Reading a nanobody interface on 3-isopropylmalate dehydratase, step by step

The target is 3-isopropylmalate dehydratase from Lutibacter; the sequence shown may be one domain of it. The binder is a nanobody, and residues are numbered sequentially along each chain.

Target: MVKFNKILSTAVPLPIENITTNQIIPAQFLKTSTREGLEKKLFKDWRYHNDGSVNDDFILNKDAYFGKILITGNNFGCGKNHKNAIWAIHDYGFRVVISSSFNNNFKYNSLNNNILPAQISKGFLQTLLKITTSDPKSLILVDFEEQIVTLKDTNQSEKFEIN

Starting nanobody: QVQLVESGGGLVQPRGSLRLSCAASGFTFSNYWMSWYRQAPGKEREMVSTISSGGSTTNYSDSVKGRFTISRDNAKNTVYLHMNSLKPEDTAVYYCNALGVAPFPWGQGTQVTVSS

The predicted pose of the binder on its target:
Amino acid sequence: MVKFNKILSTAVPLPIENITTNQIIPAQFLKTSTREGLEKKLFKDWRYHNDGSVNDDFILNKDAYFGKILITGNNFGCGKNHKNAIWAIHDYGFRVVISSSFNNNFKYNSLNNNILPAQISKGFLQTLLKITTSDPKSLILVDFEEQIVTLKDTNQSEKFEIN
Amino acid sequence: QVQLVESGGGLVQPRGSLRLSCAASGFTFSNYWMSWYRQAPGKEREMVSTISSGGSTTNYSDSVKGRFTISRDNAKNTVYLHMNSLKPEDTAVYYCNALGVAPFPWGQGTQVTVSS
């Protein structure tokens, strides 16, 4: 379970539907027993070009986008072999993933590995993705105990599910 | 292979209109928020407009707000930019790509020239 009652942070918007575990980390790392270094593999095929150079167009490589919260499209974490992908997410520095839906095994493994899978409505998700993309300094409050996500600039809030 | 092919540019008078198209292939287009970018000579590429994967949410830069309209057709894997009330400062090569995501190779772009 996550140790914090509340997180107030900026967020990284990744507006892609149906992100698979193979996209979260390359398939060769999904079943390794070694946790150390997995954070360097997080979204590796998107963060780096084939020649190993940094892809400056990818949002994690942009200095303006940072924080403990990852906001994605629907159905995040689809596919198989979730534990190592979640370790990569956690050890990179994320603590919350916000989506409108999650793969069930991703949810289970996230909760057991200190990542909060906060499920909100599609409408609020679209609002969060729009605002955080255009203003990366926007602050989001995630209250774990009350299960509320609040966009601080507007005070819009919504209960989230974790099932 | 991911491909992004821009078209519809041309020479236009001030206050004129153009419709740009971007044909996408090699990926699941409907999964991605899409953006139009532009690059004027000697300047960095800048984002002009963004549309959500389903088409319901849009953003515009301040310089084009109220003049440009972004749309998409997921059945045709195409994103559009309807440009109205064109100004000389809109002169640039226009590109499409996925917003903040994946190393999709840039297309050749389509040149828009607004006569002064």
């Amino acid at each position: 379970m996550v140790k914090f009652n509340k997180i107030l942070s900026t967020a990284v918007p990744l507006p892609i539907e149906n992100i698979t575990t193979n996209q979260i980390i390359p398939a060769q790392f999904l079943k390794t027993s070694t946790r150390e270094g997995l954070e360097k593999k997080l979204f590796k095929d998107w963060r780096y070009h084939n020649d190993g150079s940094v892809n400056d167009d990818f949002i994690l490589n942009k200095d303006a986008y940072f924080g403990k919260i990852l906001i994605t499209g629907n159905n995040f974490g689809c596919g198989k072999n979730h534990k190592n992908a979640i370790w990569a997410i956690h050890d990179y520095g994320f603590r919350v993933v916000i989506s409108s839906s999650f793969n069930n095994n991703f949810k289970y493994n996230s909760l057991n590995n200190n990542i909060l899978p906060a499920q909100i409505s599609k409408g609020f998700l679209q609002t969060l993705l729009k605002i955080t993309t255009s203003d990366p300094k926007s602050l989001i409050l995630v209250d774990f105990e009350e299960q509320i996500v609040t966009l601080k600039d507007t005070n819009q809030s919504e209960k989230f599910e974790i099932n | 292979q991911v491909q992004l092919v821009e078209s519809g540019g041309g020479l236009v008078q001030p206050r004129g209109s153009l419709r740009l198209s971007c044909a996408a292939s090699g990926f699941t287009f409907s999964n991605y928020w899409m953006s139009w970018y532009r690059q004027a000579p000697g300047k960095e590429r800048e984002m002009v407009s963004t549309i959500s994967s389903g088409g319901s949410t849009t953003n515009y830069s301040d310089s084009v707000k109220g003049r440009f309209t972004i749309s998409r057709d997921n059945a045709k894997n195409t994103v559009y930019l309807h440009m109205n009330s064109l100004k000389p400062e809109d002169t640039a090569v226009y590109y499409c790509n996925a917003l903040g995501v994946a190393p999709f190779p840039w297309g050749q772009g389509t040149q828009v020239t607004v006569s002064s």

Every structure and every binding result described here comes from a computer model; nothing was measured in a laboratory.

1. The first template is the starting nanobody. What is the expected binding outcome of S56Y in CDR2 together with L99N in CDR3, relative to that template? It is likely much impaired. In the template, L99 rests against the target's P15 and T133, while S56 only grazes Q126. With both swaps, the model finds no reliable placement for the binder. A plausible reason is that N99 offers a polar group where a greasy side chain had met P15, but the pair was tested together, so the blame can't be assigned. The template stays the same.

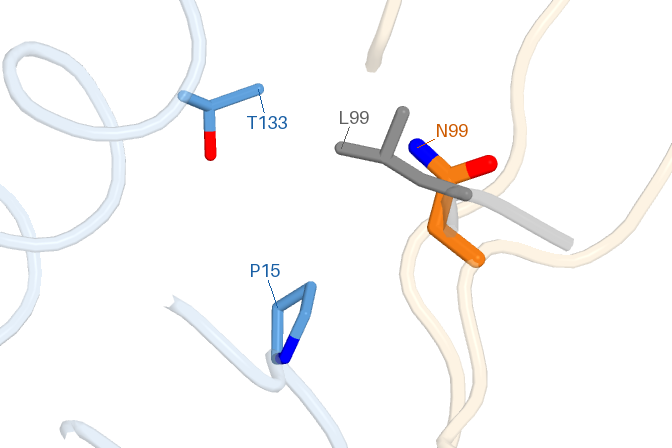
Close-up of L99N laid onto the earlier design's pose, with the old side chain in gray, the new one in orange and the target's P15 and T133 in blue. These views use one predicted model apiece and draw its polar contacts as dashes; some don't hold up in repeat predictions, and the text doesn't count them.

2. Do S30A and W33F, both in CDR1, make this nanobody a better or a worse binder? A much worse one, by prediction. W33 lies across the target's P15, L129 and K130, and its backbone also hydrogen-bonds with the backbone of P15. S30 merely brushes E17. The variant has no dependable modelled position. Phenylalanine is still aromatic but smaller than tryptophan, so it may cover this patch less well, though S30A could contribute. The template is unchanged.

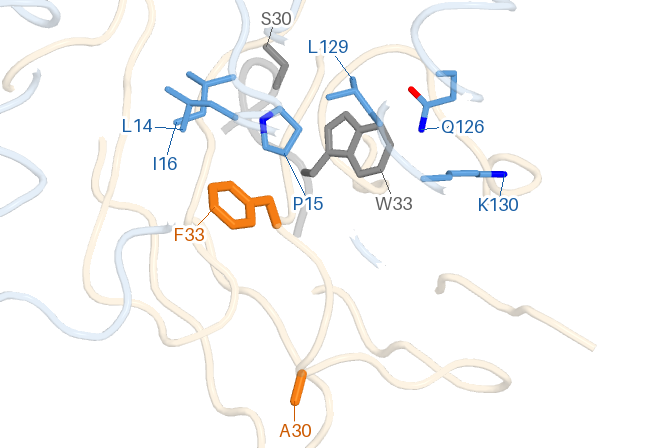
Close-up of W33F and S30A beside the target's L14, P15, I16, Q126, L129 and K130.

3. Take N31S in CDR1 with P103E in CDR3: in which direction does predicted binding move? Downward, by a large margin. The template's N31 is busy: its side chain hydrogen-bonds to the backbone of the target's E17, its backbone pairs with E17's backbone, and it also hydrogen-bonds to N18. P103 sits against W46. None of this can be traced in the variant, whose pose is unresolved. Serine is shorter than asparagine and may not reach the same partners, but P103E is an equal suspect here. The template stands.

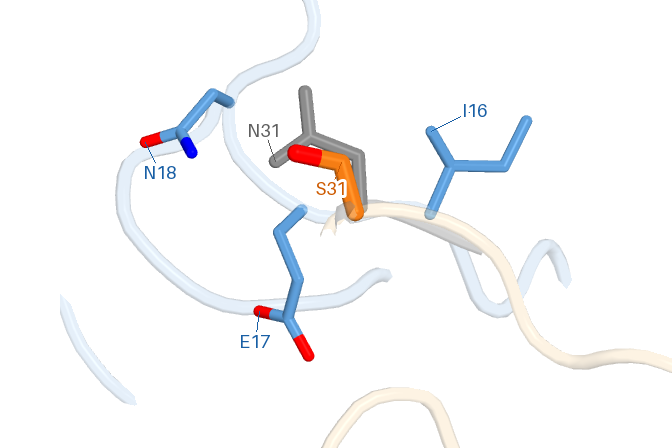
Close-up of N31S laid onto the earlier design's pose, with the target's I16, E17 and N18.

4. Is the variant with N31S and A102P, the latter in CDR3, a stronger binder than the template? No, it is predicted to be far weaker. N31 again brings its hydrogen bonds to the target's E17 and N18, whereas A102 has only glancing contact with W46, N55 and F58. The model can't place the variant with confidence, so there are no new contacts to compare. Losing asparagine's longer polar side chain may matter, yet this pair alone doesn't separate the two swaps. The template is kept.

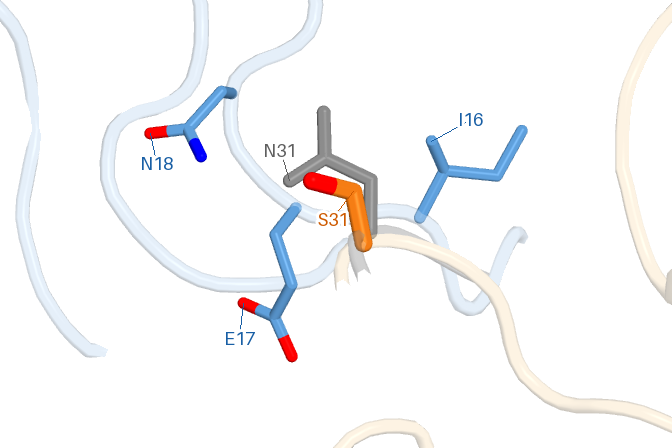
Close-up of N31S in its pairing with A102P, laid onto the earlier design's pose, with the target's I16, E17 and N18.

5. True or false: N31H plus Y32R, neighbors in CDR1, strengthens binding to the target. False; binding is predicted to get much weaker. N31 supplies the hydrogen bonds to the target's E17 and N18, and Y32 lies against I16. The variant's pose is too uncertain to show what replaces them. One inference is that R32 puts a charged side chain where an aromatic ring had met a greasy isoleucine; the share owed to N31H is unknown. The template doesn't change.

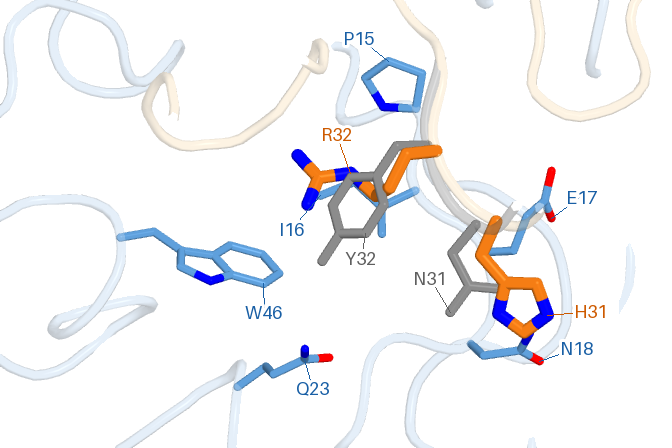
Close-up of N31H and Y32R laid onto the earlier design's pose, with the target's P15, I16, E17, N18, Q23 and W46.

6. What is the expected outcome of combining Y32F in CDR1, G54D in CDR2, and V101T and A102P in CDR3, relative to the template? It is likely much improved. F32 keeps the contact with the target's I16. D54, where glycine had no steady contact, forms a salt bridge with K122 and a hydrogen bond to Q126. T101 touches W46 as well as I16, and P102 settles against W46, N55 and F58. S56 and T57 also gain hydrogen bonds to Q126, while W106 loses its hydrogen bond to D57. The new opposite-charge pairing is a sensible part of the explanation, but the four swaps aren't separated. All four carry forward into the new template.

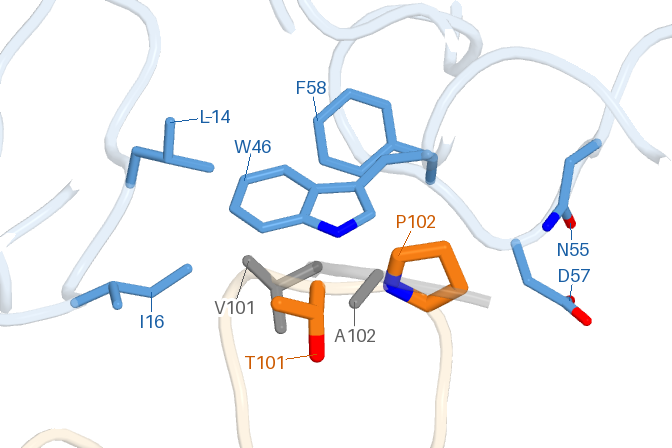
Close-up of A102P and V101T, with the target's L14, I16, W46, N55, D57 and F58.

7. Does adding S52F in CDR2 and L99I in CDR3 give a better or a worse binder? A much worse one, according to the prediction. In the current template L99 packs against the target's P15, and S52 just grazes Q126. The variant yields no trustworthy pose. Isoleucine is as greasy as leucine, so polarity can't be the problem at position 99; the bulky new ring at 52 may fit poorly, or the changed shape at 99 may matter. The template remains.

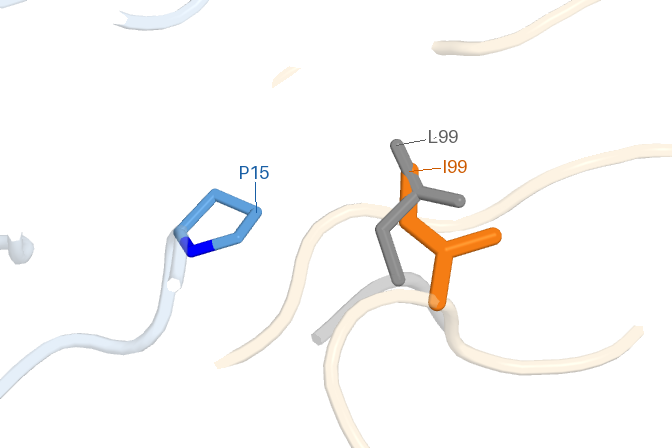
Close-up of L99I, with the target's P15.

8. With S52A, S56W and N59H in CDR2 and L99M in CDR3, which way does predicted binding go? Downward, plainly though not as steeply as in the steps above that fell. M99 keeps P15 and adds T133, H59 still lies on K130, and A52 grazes Q126 as S52 did. W106 even regains its hydrogen bond to D57. Against that, W56 has no steady target contact where S56 hydrogen-bonded to Q126. Tryptophan lacks serine's small hydroxyl, which may explain that loss, but the net result belongs to all four swaps. The template holds.

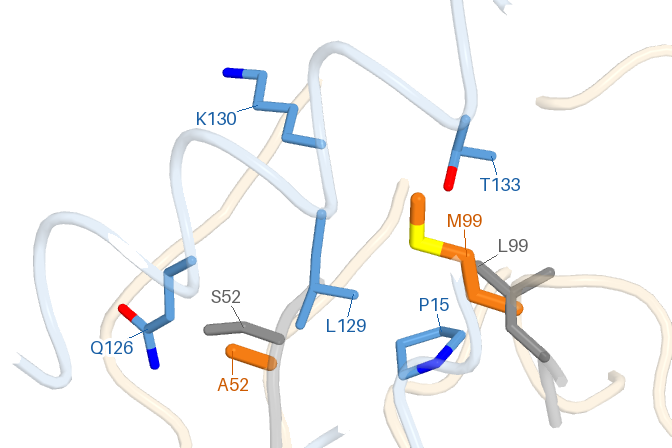
Close-up of L99M and S52A, with the target's P15, Q126, L129, K130 and T133.

9. Is the variant with S53D in CDR2 and T101S in CDR3 a stronger binder than the template? No, it is predicted to be far weaker. S53 hydrogen-bonds to the target's E17 and packs on it, and T101 lies against I16 and W46. The variant's placement isn't resolved. The likeliest reason is charge: D53 would bring a negative group toward the negative E17. T101S, a slight trim, wasn't tested apart from it. The template stays in place.

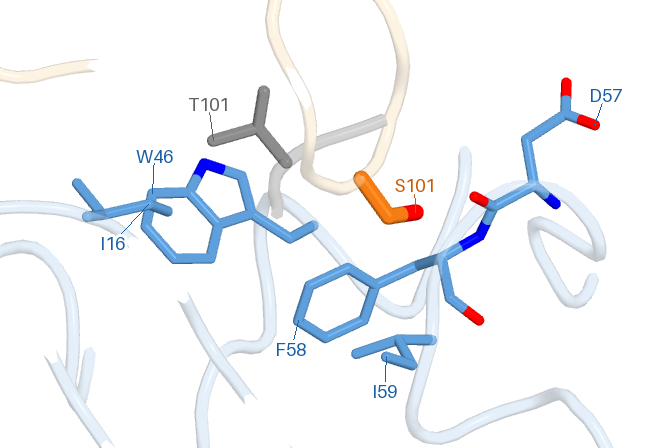
Close-up of T101S laid onto the earlier design's pose, with the target's I16, W46, D57, F58 and I59.

10. True or false: T57K and N59Y, both in CDR2, strengthen binding. False; the model expects much weaker binding. T57 hydrogen-bonds to the target's Q126 and packs on Q126 and K130, while N59 also packs on K130. No confident arrangement emerges for the variant. K57 would add a positive charge beside the positive K130, a plausible source of repulsion, though the larger Y59 may share the fault. The template carries on unaltered.

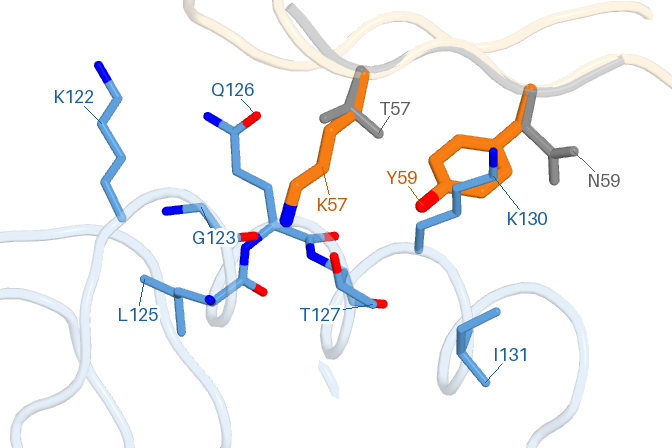
Close-up of N59Y and T57K laid onto the earlier design's pose, with the target's K122, G123, L125, Q126, T127, K130 and I131.

11. What is the expected binding outcome of S56T in CDR2 with G100F in CDR3, relative to the template? Likely much improved. T56 keeps the hydrogen bond to the target's Q126. G100 had only light contact, but F100 packs against P13, P15, I59, K62, Y65 and T133. Nearby, T101's backbone gains a hydrogen bond to N55, P102 reaches I16 and P103 reaches W46, at the cost of P102's contact with F58 and P103's with D57. The large aromatic side chain probably supplies much of the gain, though S56T comes with it. Both swaps join the template.

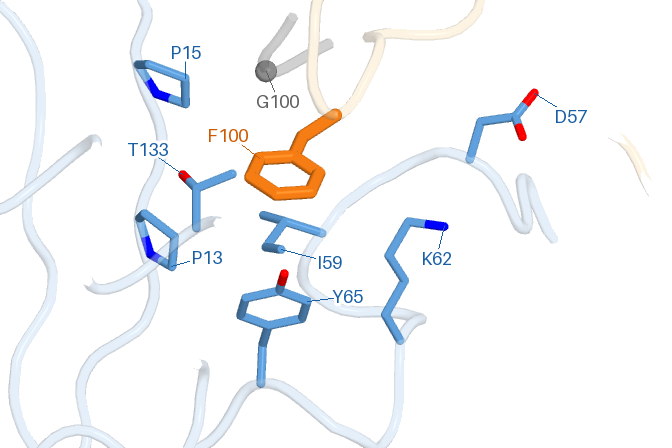
Close-up of G100F, with the target's P13, P15, D57, I59, K62, Y65 and T133.

12. Do D54N and N59Y in CDR2, with F100P and P103T in CDR3, make a better or a worse binder? A much worse one, by prediction. The modelled binder moves to a different place on the target. N54 has no steady contact, where D54 had bridged K122; Y59 now meets N104, N105 and Y108; P100 rests on L111 and F144; and T103 only grazes F144. Asparagine lacks aspartate's charge, so it can't keep the salt bridge, but four swaps and a shifted pose leave the main cause open. The template is retained.

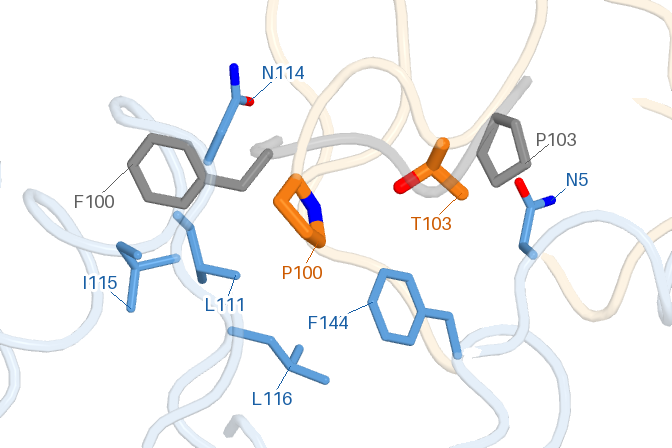
Close-up of F100P and P103T, with the old binder laid onto the variant's pose and the target's N5, L111, N114, I115, L116 and F144.

13. For N31S in CDR1 with L99E in CDR3, in which direction does predicted binding change? Downward, and by a lot. In the template N31 still holds the target's E17 and N18 through hydrogen bonds, and L99 still packs on P15. The variant has no pose firm enough to read. E99 would set a charged group against a greasy proline, a likely handicap, but the shorter S31 may also count. The template is the same as before.

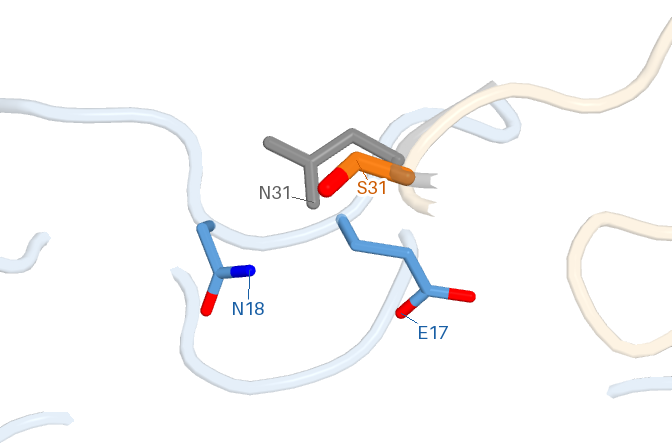
Close-up of N31S in its pairing with L99E, laid onto the earlier design's pose, with the target's E17 and N18.

14. Is the variant with T57S and T58I in CDR2, and T101S and P102R in CDR3, stronger than the template? No, predicted binding is far weaker. S57 loses the hydrogen bond to the target's Q126, and position 58 loses its backbone hydrogen bond to K130. At 101 the backbone hydrogen bonds to N55 and D57 vanish. R102 keeps W46 but leaves I16. The combined loss of polar contacts fits the drop, although no single swap can be held responsible. The template remains as it was.

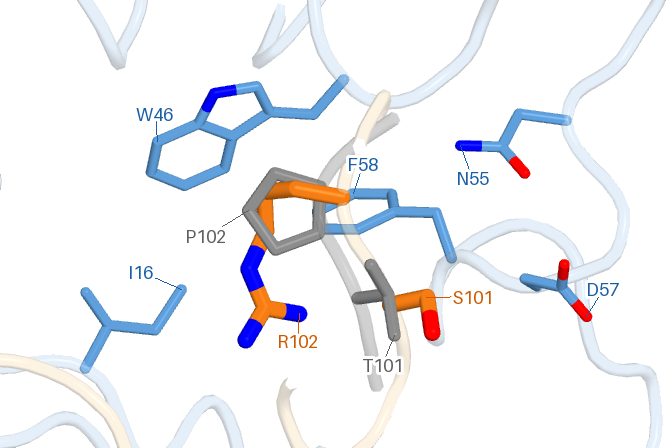
Close-up of P102R and T101S, with the target's I16, W46, N55, D57 and F58.

15. True or false: S53T in CDR2 plus F100I in CDR3 strengthens binding. False; binding is predicted to become much weaker. T53 keeps both the hydrogen bond to the target's E17 and the packing on it. I100 touches L14, P15 and I59 but gives up P13, K62, Y65 and T133. T101's hydrogen bond to N55, P102's contact with I16 and W106's packing on D57 go too. Isoleucine is smaller than phenylalanine and has no ring, so it probably fills this site less well; S53T looks less suspect but isn't cleared. The template is not replaced.

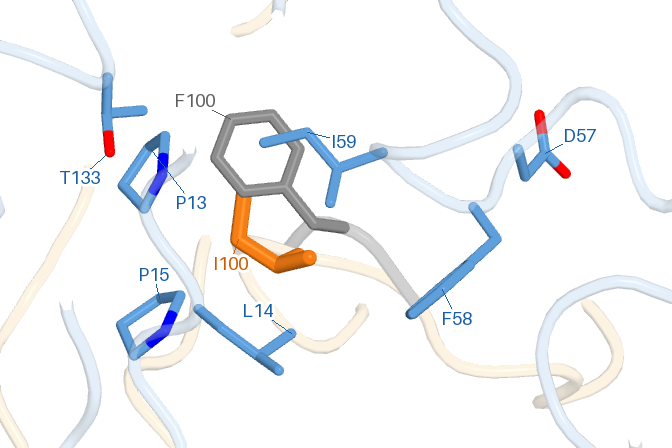
Close-up of F100I, with the target's P13, L14, P15, D57, F58, I59 and T133.

The best design overall is the template formed at step 11, which carries Y32F, G54D, S56T, G100F, V101T and A102P. It is predicted to bind far more strongly than the starting nanobody.

Final nanobody: QVQLVESGGGLVQPRGSLRLSCAASGFTFSNFWMSWYRQAPGKEREMVSTISSDGTTTNYSDSVKGRFTISRDNAKNTVYLHMNSLKPEDTAVYYCNALFTPPFPWGQGTQVTVSS

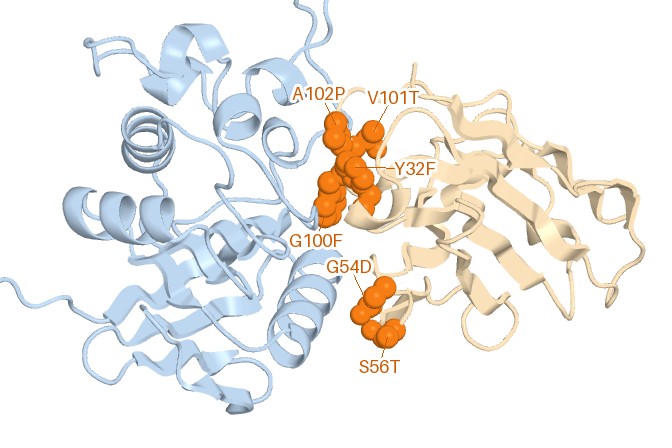
The whole final complex, with the target in pale blue, the binder in pale orange and the side chains that differ from the start shown as orange spheres.

What does this target want from a binder? At its greasy patch around P13, P15 and I59, the predictions favor a large aromatic side chain at binder position 100, supported by W33 and a greasy residue at 99. Both replacements of F100 fall, each in company. At 99, N, E and I all sit in much weaker variants; M keeps the P15 contact, but in a weaker design.

Near the target's E17 and N18, the predictions favor N31 and a small hydroxyl side chain at 53. Every variant that changes N31 falls. Its pairing with A102P is telling, because P102 also belongs to the improved set of step 6, which makes N31S the stronger suspect. Around K122, Q126 and K130, an acid at 54 and hydroxyls at 56 and 57 look suitable, with N59 resting on K130. By I16 and W46, F32 and the prolines at 102 and 103 make compact, greasy contacts.

The predictions advise against an added acid facing E17, an added positive charge beside K130, and polar or charged groups pressed against P15. They also count against shrinking W33 or F100. Since every step combines swaps, these are leanings rather than proven rules.